# Reading a Minibinder Against a PadR Family Regulator, One Substitution at a Time

What are we trying to hold? The target is a PadR family transcriptional regulator, possibly just one domain of it. PadR proteins are bacterial regulators that bind DNA.

Target sequence: MKRDDRKTIRGKGWKRTTSIALDKYTAISSAILEVLTTEPMSFSDVVRGVKRRVKSFSGSIAWYTITCLRELESQKKIIRHKTKPVGYTKKNS

The site combines a loop and strand running from Arg6 to Ile20, a helical face from Ala62 to Arg70, a helical patch around Phe43, and a strand pair from Arg80 to Tyr88. It is rich in arginine and lysine, with the aromatic rings of Trp14, Trp63 and Phe43 among them.

Starting binder, 84 residues: QSEEERREEVRDMAENLVDIFDDMDEDEEEAALELISDFVEILKKLSPDQRKEALEVLEEGAEDSSPKVRELVELLIKLWKASQ

Predicted starting complex, target first:
């Protein structure tokens, strides 16, 4: 794997950044944006939808999903709602 | 991917997991449980040395963290041990 094909991710308030393979970021973030609507979805529902869309993915889909959700939130492409349970929506553009 | 690159990646994931636990809202328990379950499966696939290192990173991170984060890390370790 080429090192210059990575995406650096920093969640709001995190002590450090992490980096993931760019192709994994692209696959998971695209799947998230396809799964999300303006109706709130729980984390588990998002993961289930991502799993249906990313076949043959190597790695923890849950871990990549939460990591990409935090990056998409920082980019203001999604909204994390403080509901019970927490819900995620795509931001209207 | 070399053995050193895999070891570094697992260490980075463990450190990031502590940050994610610390960033989670009180109402994100479902997400925390799913992440714990997935990380237990990752631990099963690691070499004994990589697993020991990953667990040490989690324990060290939990020491400097809130009681909530410590409880989540303790649960992860408990579930890992139960799966043996």
């Amino acid at each position: 794997m080429k090192r210059d094909d990575r995406k650096t991710i920093r969640g709001k308030g995190w002590k450090r950044t992490t980096s993931i393979a760019l192709d994994k970021y692209t696959a998971i973030s695209s799947a998230i944006l396809e799964v999300l609507t303006t109706e709130p979805m729980s984390f588990s529902d998002v993961v289930r939808g991502v799993k249906r869309r990313v076949k043959s993915f190597s790695g923890s889909i849950a871990w990549y999903t939460i990591t990409c959700l935090r990056e998409l939130e920082s980019q203001k492409k999604i909204i994390r709602h403080k509901t019970k349970p927490v819900g995620y929506t795509k931001k209207n553009s | 991917q070399s053995e050193e690159e895999r070891r570094e990646e697992v260490r980075d994931m463990a450190e990031n997991l502590v940050d994610i636990f610390d960033d989670m809202d009180e109402d994100e328990e479902e997400a925390a449980l799913e992440l714990i379950s997935d990380f237990v499966e990752i631990l099963k696939k690691l070499s004994p040395d990589q697993r020991k290192e990953a667990l040490e990173v989690l324990e060290e991170g939990a020491e400097d963290s809130s009681p909530k984060v410590r409880e989540l890390v303790e649960l992860l370790i408990k579930l890992w041990k139960a799966s043996q």

Its first two helices and the loop between them make the contacts, and many of its side chains are acidic. Every structure and every binding effect described here is computed by a prediction model; none has been measured at the bench.

## Met24 to Leu and Glu34 to Arg

What happens when the binder's loop residue Met24, which only grazes the target's Arg70, becomes Leu, while Glu34 on helix 2 becomes Arg? Glu34 lies against the target's Phe43 and Val47 and hydrogen-bonds to Ser44.

The design is more likely to bind, by the model, and becomes the incumbent. Leu24 lightly touches Ile66 and Arg70. Arg34 keeps the Ser44 bond but sits near Lys51, a like charge. The contacts don't explain the gain, and the two substitutions can't be separated.

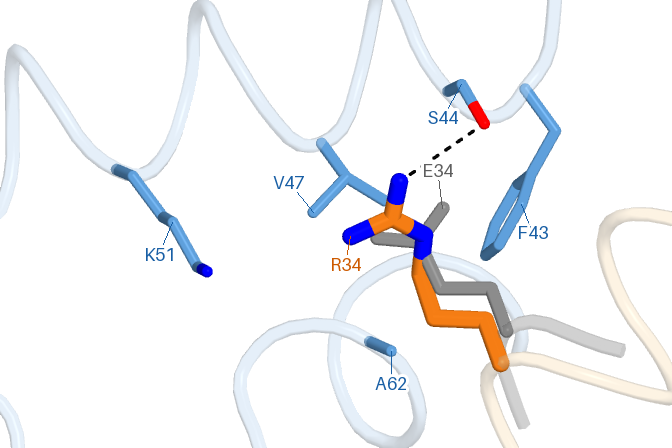
Glu34 to Arg, with the old side chain in gray, the new one in orange and the target's Phe43, Ser44, Val47, Lys51 and Ala62 in blue. Only one of the repeated predictions is pictured each time, with dashes for its possible hydrogen bonds; the description keeps to bonds found in a majority of the models.

## Ile20 to Val

Can a helix 1 side chain give up a little bulk? The binder's Ile20 nestles against the target's Trp14 and Ile66, and Val is slightly smaller.

By the model, this design is less likely to bind, so the incumbent stays. Val20 still meets Trp14 and Ile66. Perhaps the smaller side chain simply fills the space less well.

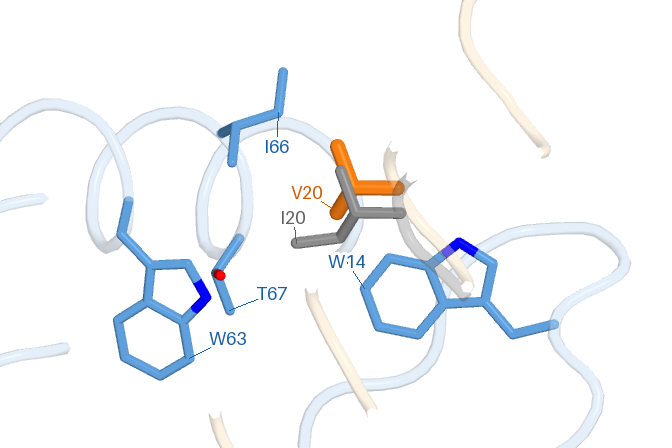
Ile20 to Val, shown with the target's Trp14, Trp63, Ile66 and Thr67.

## Asn16 to Ser and Asp25 to Glu

Now one residue shrinks and another lengthens. The binder's Asn16, on helix 1, packs against the target's Trp14 and Thr18. Asp25, in the loop, forms salt bridges with Arg80 and Lys82 and rests on Lys82 and Val86. Do Ser16 and Glu25 serve better?

The model scores the pair above the incumbent, and it takes over. Ser16 keeps Thr18 and hydrogen-bonds to Trp63. Glu25 still packs on Lys82 and Val86, though its salt bridges are absent from this pose. Retaining the negative charge probably suits this basic corner, but the credit remains shared.

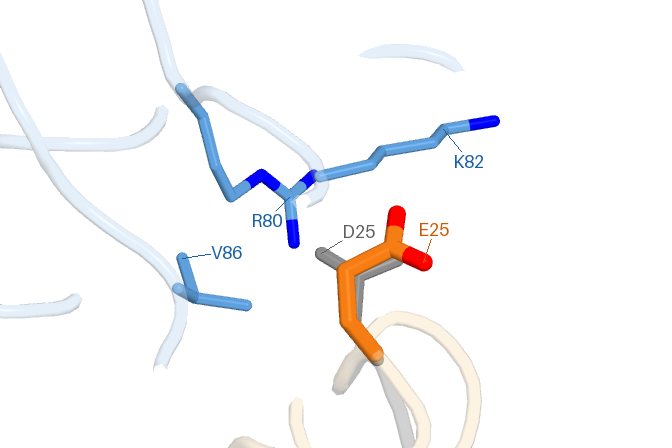
Asp25 to Glu, beside the target's Arg80, Lys82 and Val86.

## Leu24 to Tyr and Arg34 to His

Would aromatic rings help at two positions already changed? The binder's Leu24 lightly touches the target's Ile66, Arg70 and Arg80, while Arg34 packs on Phe43 and bonds to Ser44.

This design scores far below the incumbent, which is kept. Tyr24 moves onto Lys82; His34 holds Phe43 and Ser44 and adds Ala62. Elsewhere, Asp19 loses its bond to the backbone of Lys15, and Asp23 loses Trp14 and Arg70. The larger Tyr may disturb the neighboring helix, but the pair hides which change matters.

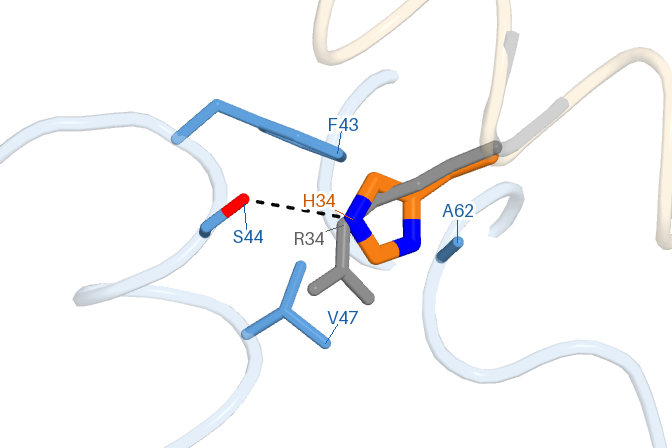
Arg34 to His, with the target's Phe43, Ser44, Val47 and Ala62.

## Glu28 to Leu

What if a charged loop residue turns greasy? The binder's Glu28 makes salt bridges with the target's Arg70 and Arg80, a hydrogen bond to Tyr88, and contact with Val86.

The model makes this design much less likely to bind, and the incumbent holds. Leu28 merely brushes Val86. The likely reason is charge: Leu offers nothing to balance two arginines.

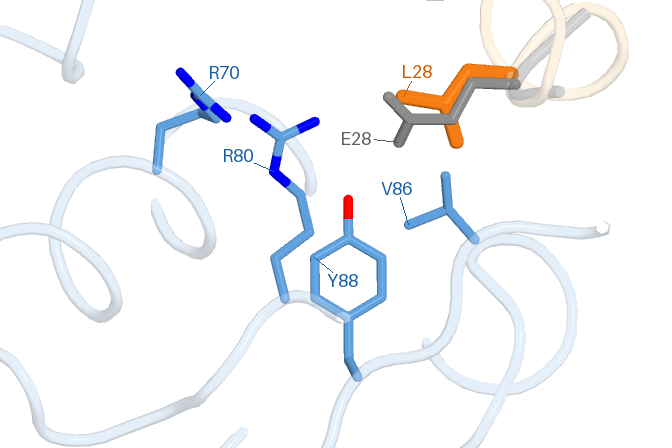
Glu28 to Leu, near the target's Arg70, Arg80, Val86 and Tyr88.

## Asp19 to Glu and Glu28 to Asp

Suppose the charge stays and only the length changes. The binder's Asp19, on helix 1, packs on the target's Trp14 and bonds to the backbone of Lys15; it becomes Glu. Glu28, with the contacts just described, becomes Asp. Does length matter?

The score is level with the incumbent's, so nothing is carried forward. Glu19 reaches Lys15 and the backbone of Arg16 as well. Asp28 keeps only Val86. Its retained negative charge may explain why it fares better than Leu did, although Glu19 could also be compensating.

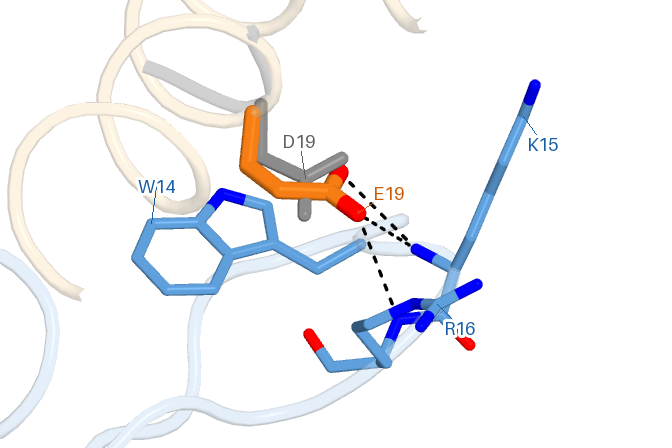
Asp19 to Glu, facing the target's Trp14, Lys15 and Arg16.

## Ser16 to Trp and Asp38 to Asn

Is there room for a very large ring on helix 1? The binder's Ser16 packs on the target's Thr18 and bonds to Trp63; it becomes Trp. On helix 2, Asp38, hydrogen-bonded to Ser60, becomes Asn.

The design scores far below the incumbent, which remains. The model no longer settles on a placement it trusts, so there are no new contacts to read. Trp is much larger than Ser and may crowd the interface, though Asn38 can't be cleared of blame.

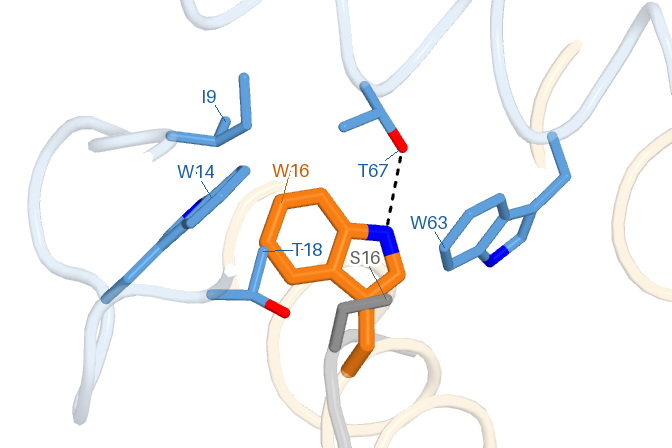
Ser16 to Trp, with the target's Ile9, Trp14, Thr18, Trp63 and Thr67.

## Asp19 to Gln and Ile20 to Val

Val20 returns, this time with company. The binder's Asp19 touches the target's Trp14 and the backbone of Lys15, and Ile20 sits on Trp14 and Ile66. What does adding Gln19 do?

By the model, binding is about as likely as before, and the incumbent stays. Gln19 also reaches Arg16 and its backbone, while Val20 keeps its two neighbors. Those polar contacts may offset the cost of Val20 seen earlier.

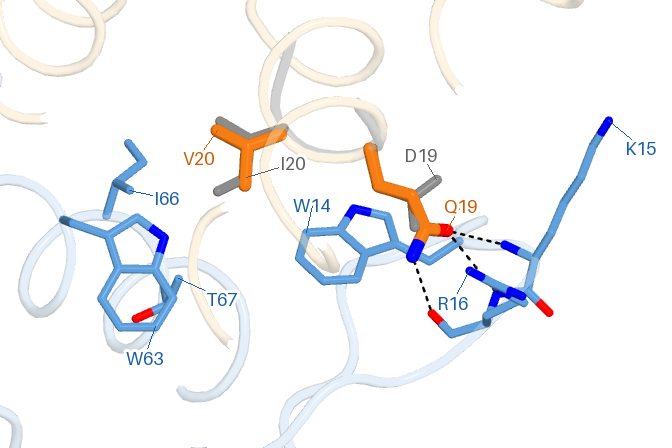
Asp19 to Gln and Ile20 to Val, with the target's Trp14, Lys15, Arg16, Trp63, Ile66 and Thr67.

## Leu17 to Arg

The binder's Leu17, on helix 1, only skims the target's Trp63. Does so light a contact mean the position is free to change?

It doesn't seem so: the design is far less likely to bind, by the model, and the incumbent survives. Arg17 actually packs on Trp63, as do Ile20 and Phe21, but Glu9 loses Lys24 and Tyr64. A long, charged side chain probably sits poorly where a greasy one was.

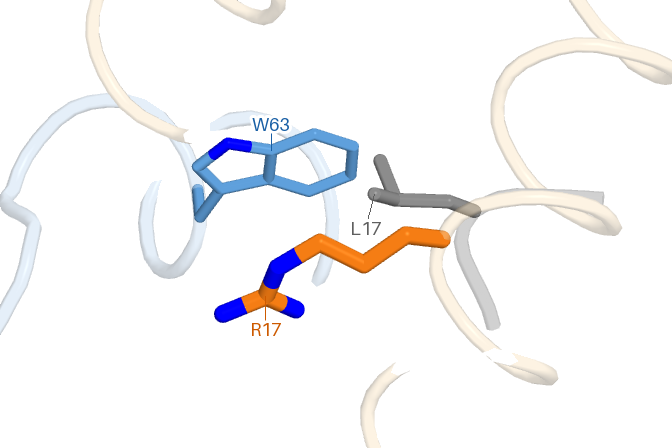
Leu17 to Arg, beside the target's Trp63.

## Asp12 to Met and Asp23 to Thr

Can helix 1 afford to lose two acids? The binder's Asp12 forms a salt bridge with the target's Arg6. Asp23 bridges Arg70 and Arg80, touches Trp14, and has a backbone hydrogen bond to Arg80.

The model places this design above the incumbent, and both substitutions are carried forward. Met12 lightly meets Arg6, Thr18, Ser19 and Trp63. Thr23 keeps Trp14 and the backbone bond, and adds Gly13. Greasy Met near Trp63 may outweigh the lost charge pairs, but the two effects aren't isolated.

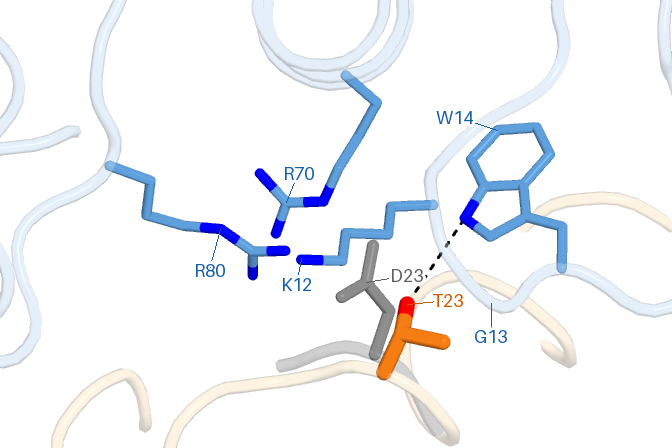
Asp23 to Thr, near the target's Lys12, Gly13, Trp14, Arg70 and Arg80.

## Met13 to Pro and Asp22 to Gln

How does helix 1 take a proline? The binder's Met13 packs on the target's Trp63, and Asp22 just reaches Lys15.

The result scores below the incumbent, which stays. Pro13 still lies on Trp63 and Gln22 still skims Lys15, yet Leu35 loses Trp63 and Asp19 loses the backbone of Arg16. Proline fits awkwardly inside a helix, a plausible cause.

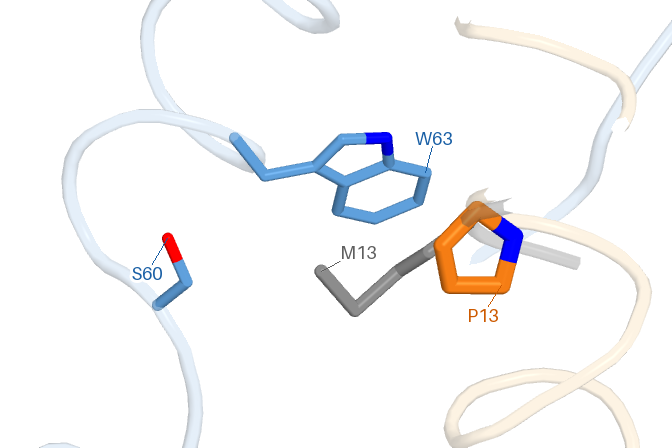
Met13 to Pro, with the target's Ser60 and Trp63.

## Met13 to Ala and Ala31 to Lys

Try a smaller residue at 13, then, and a longer one on helix 2. The binder's Met13 covers the target's Trp63, and Ala31 packs on Phe43. Do Ala13 and Lys31 hold on?

Binding becomes much less likely, by the model, and the incumbent is unchanged. No trustworthy placement emerges, so new contacts can't be described. Ala offers Trp63 less greasy surface, and that may contribute alongside Lys31.

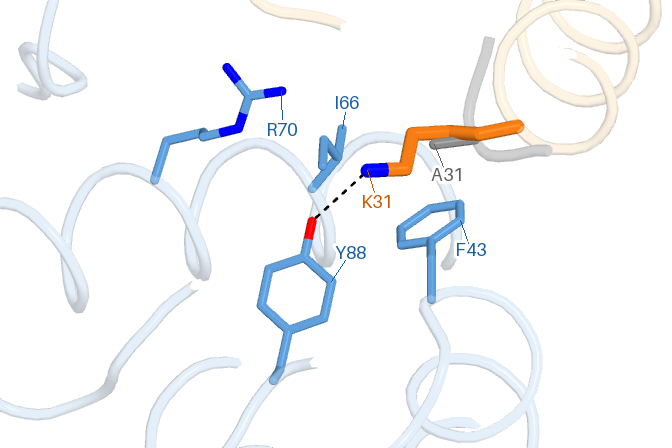
Ala31 to Lys, with the target's Phe43, Ile66, Arg70 and Tyr88.

## Met13 to Arg and Glu25 to Gln

What about charge at 13, and none at 25? The binder's Met13 rests on the target's Trp63; Glu25 packs on Arg80, Lys82 and Val86.

This design scores below the incumbent, which continues. Arg13 still covers Trp63, and Gln25 bonds to the backbone of Arg80, but Glu9 loses its salt bridge with Lys24. Both substitutions make the binder less negative, probably a handicap beside so basic a surface.

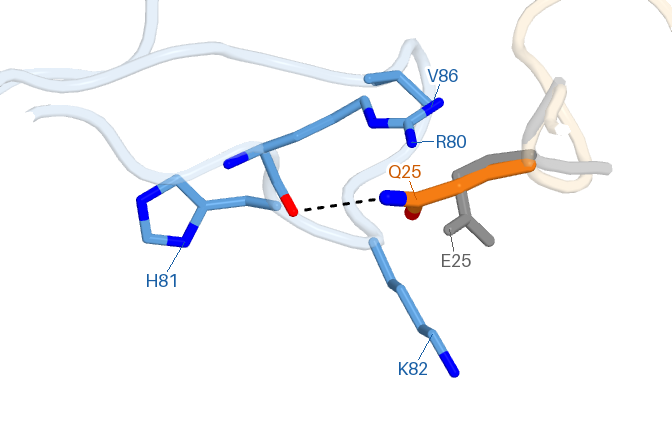
Glu25 to Gln, beside the target's Arg80, His81, Lys82 and Val86.

## Met12 to Arg and Leu35 to Glu

Two greasy residues now become charged. The binder's Met12 grazes the target's Arg6, Thr18, Ser19 and Trp63, and Leu35, on helix 2, packs on Ala62, Trp63 and Ile66. Can Arg12 and Glu35 replace them?

The score falls far below the incumbent's, so neither is kept. Arg12 bonds to Ser19 but crowds Arg6, a like charge. Glu35 abandons its greasy neighbors for Phe43. Charge in place of grease is the likely trouble, whichever position weighs more.

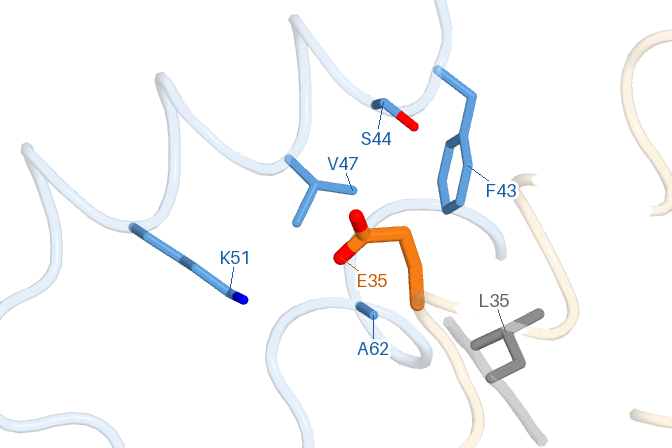
Leu35 to Glu, with the old binder laid onto the new pose and the target's Phe43, Ser44, Val47, Lys51 and Ala62 drawn.

## Glu9 to Gln and Asp27 to Lys

Which acids can be spared? The binder's Glu9, on helix 1, pairs with the target's Lys24 and contacts Tyr64. Asp27, in the loop, packs on Lys84 and shares a backbone hydrogen bond with Val86.

The design is less likely to bind, by the model, and the incumbent stands. Gln9 hardly meets Tyr64, and Lys27 lies against Thr83 and Lys84. Both lose a negative charge near a target lysine, which may be the cost.

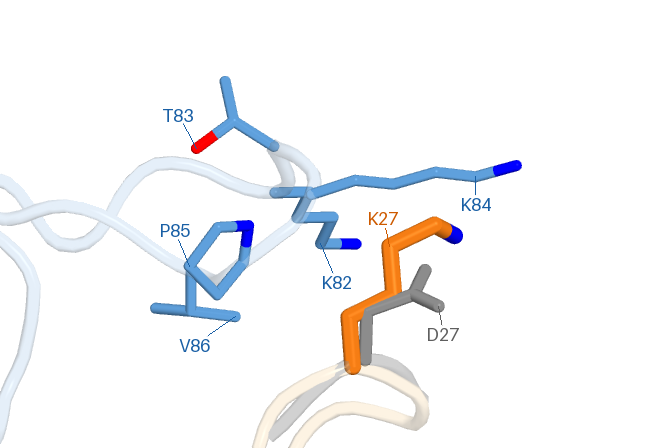
Asp27 to Lys, with the target's Lys82, Thr83, Lys84, Pro85 and Val86.

## Gly61 to Tyr

Finally, what can helix 3 offer? The binder's Gly61 has no steady contact with the target. Does a large aromatic side chain find one?

By the model, this design is more likely to bind than the incumbent and replaces it. Tyr61 packs on Arg16. Glu8 gains a salt bridge with Arg6, while Glu9 gives up Lys24. The new aromatic contact is a reasonable explanation, and here no second substitution clouds it.

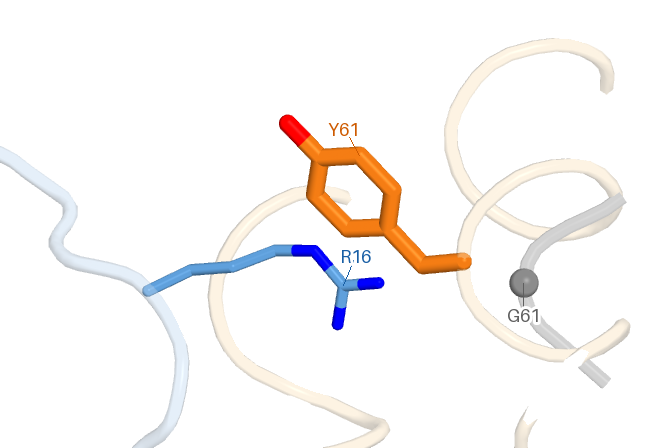
Gly61 to Tyr, beside the target's Arg16.

## The design that remains

The last incumbent is the best overall. It carries Met12, Ser16, Thr23, Leu24, Glu25, Arg34 and Tyr61, and the model scores it far above the start, with a confidently predicted interface.

Final sequence: QSEEERREEVRMMAESLVDIFDTLEEDEEEAALRLISDFVEILKKLSPDQRKEALEVLEEYAEDSSPKVRELVELLIKLWKASQ

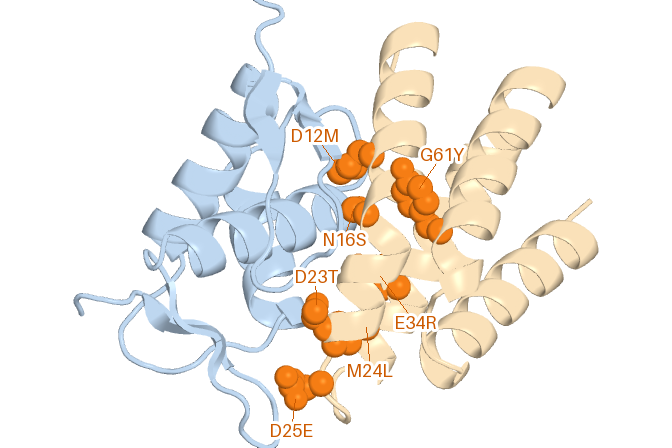
The whole final complex, with the target in pale blue, the binder in pale orange, and the side chains that differ from the start as orange spheres.

## What this target wants from a binder

Which positions carry the interface? The predictions favor a greasy stripe facing Trp63, Trp14 and Ile66. Leu17 and Ile20 have the clearest support, since each was changed alone and the score fell. Met13 lost ground as Pro, Ala and Arg, and Leu35 as Glu, always with a partner change. Met12 is favored over both Asp and Arg, again in pairs.

Where does charge belong? The predictions favor an acid at 28: Leu alone costs a great deal, whereas Asp, tested alongside Glu19, costs nothing visible. Acids at 9, 25 and 27 also look useful near the target's lysines and arginines, with less certainty. But not every acid is needed, since Thr23 arrives in a better design, and position 19 tolerates Glu or Gln in the pairs tried.

What about size? Small Ser suits position 16 better than Trp appears to, while Tyr61 earns its place against Arg16. Arg34 is kept, though its benefit remains unexplained.

What should be avoided? The predictions warn against charge within the greasy stripe, grease at 28, and proline or heavy bulk in the contacting part of helix 1.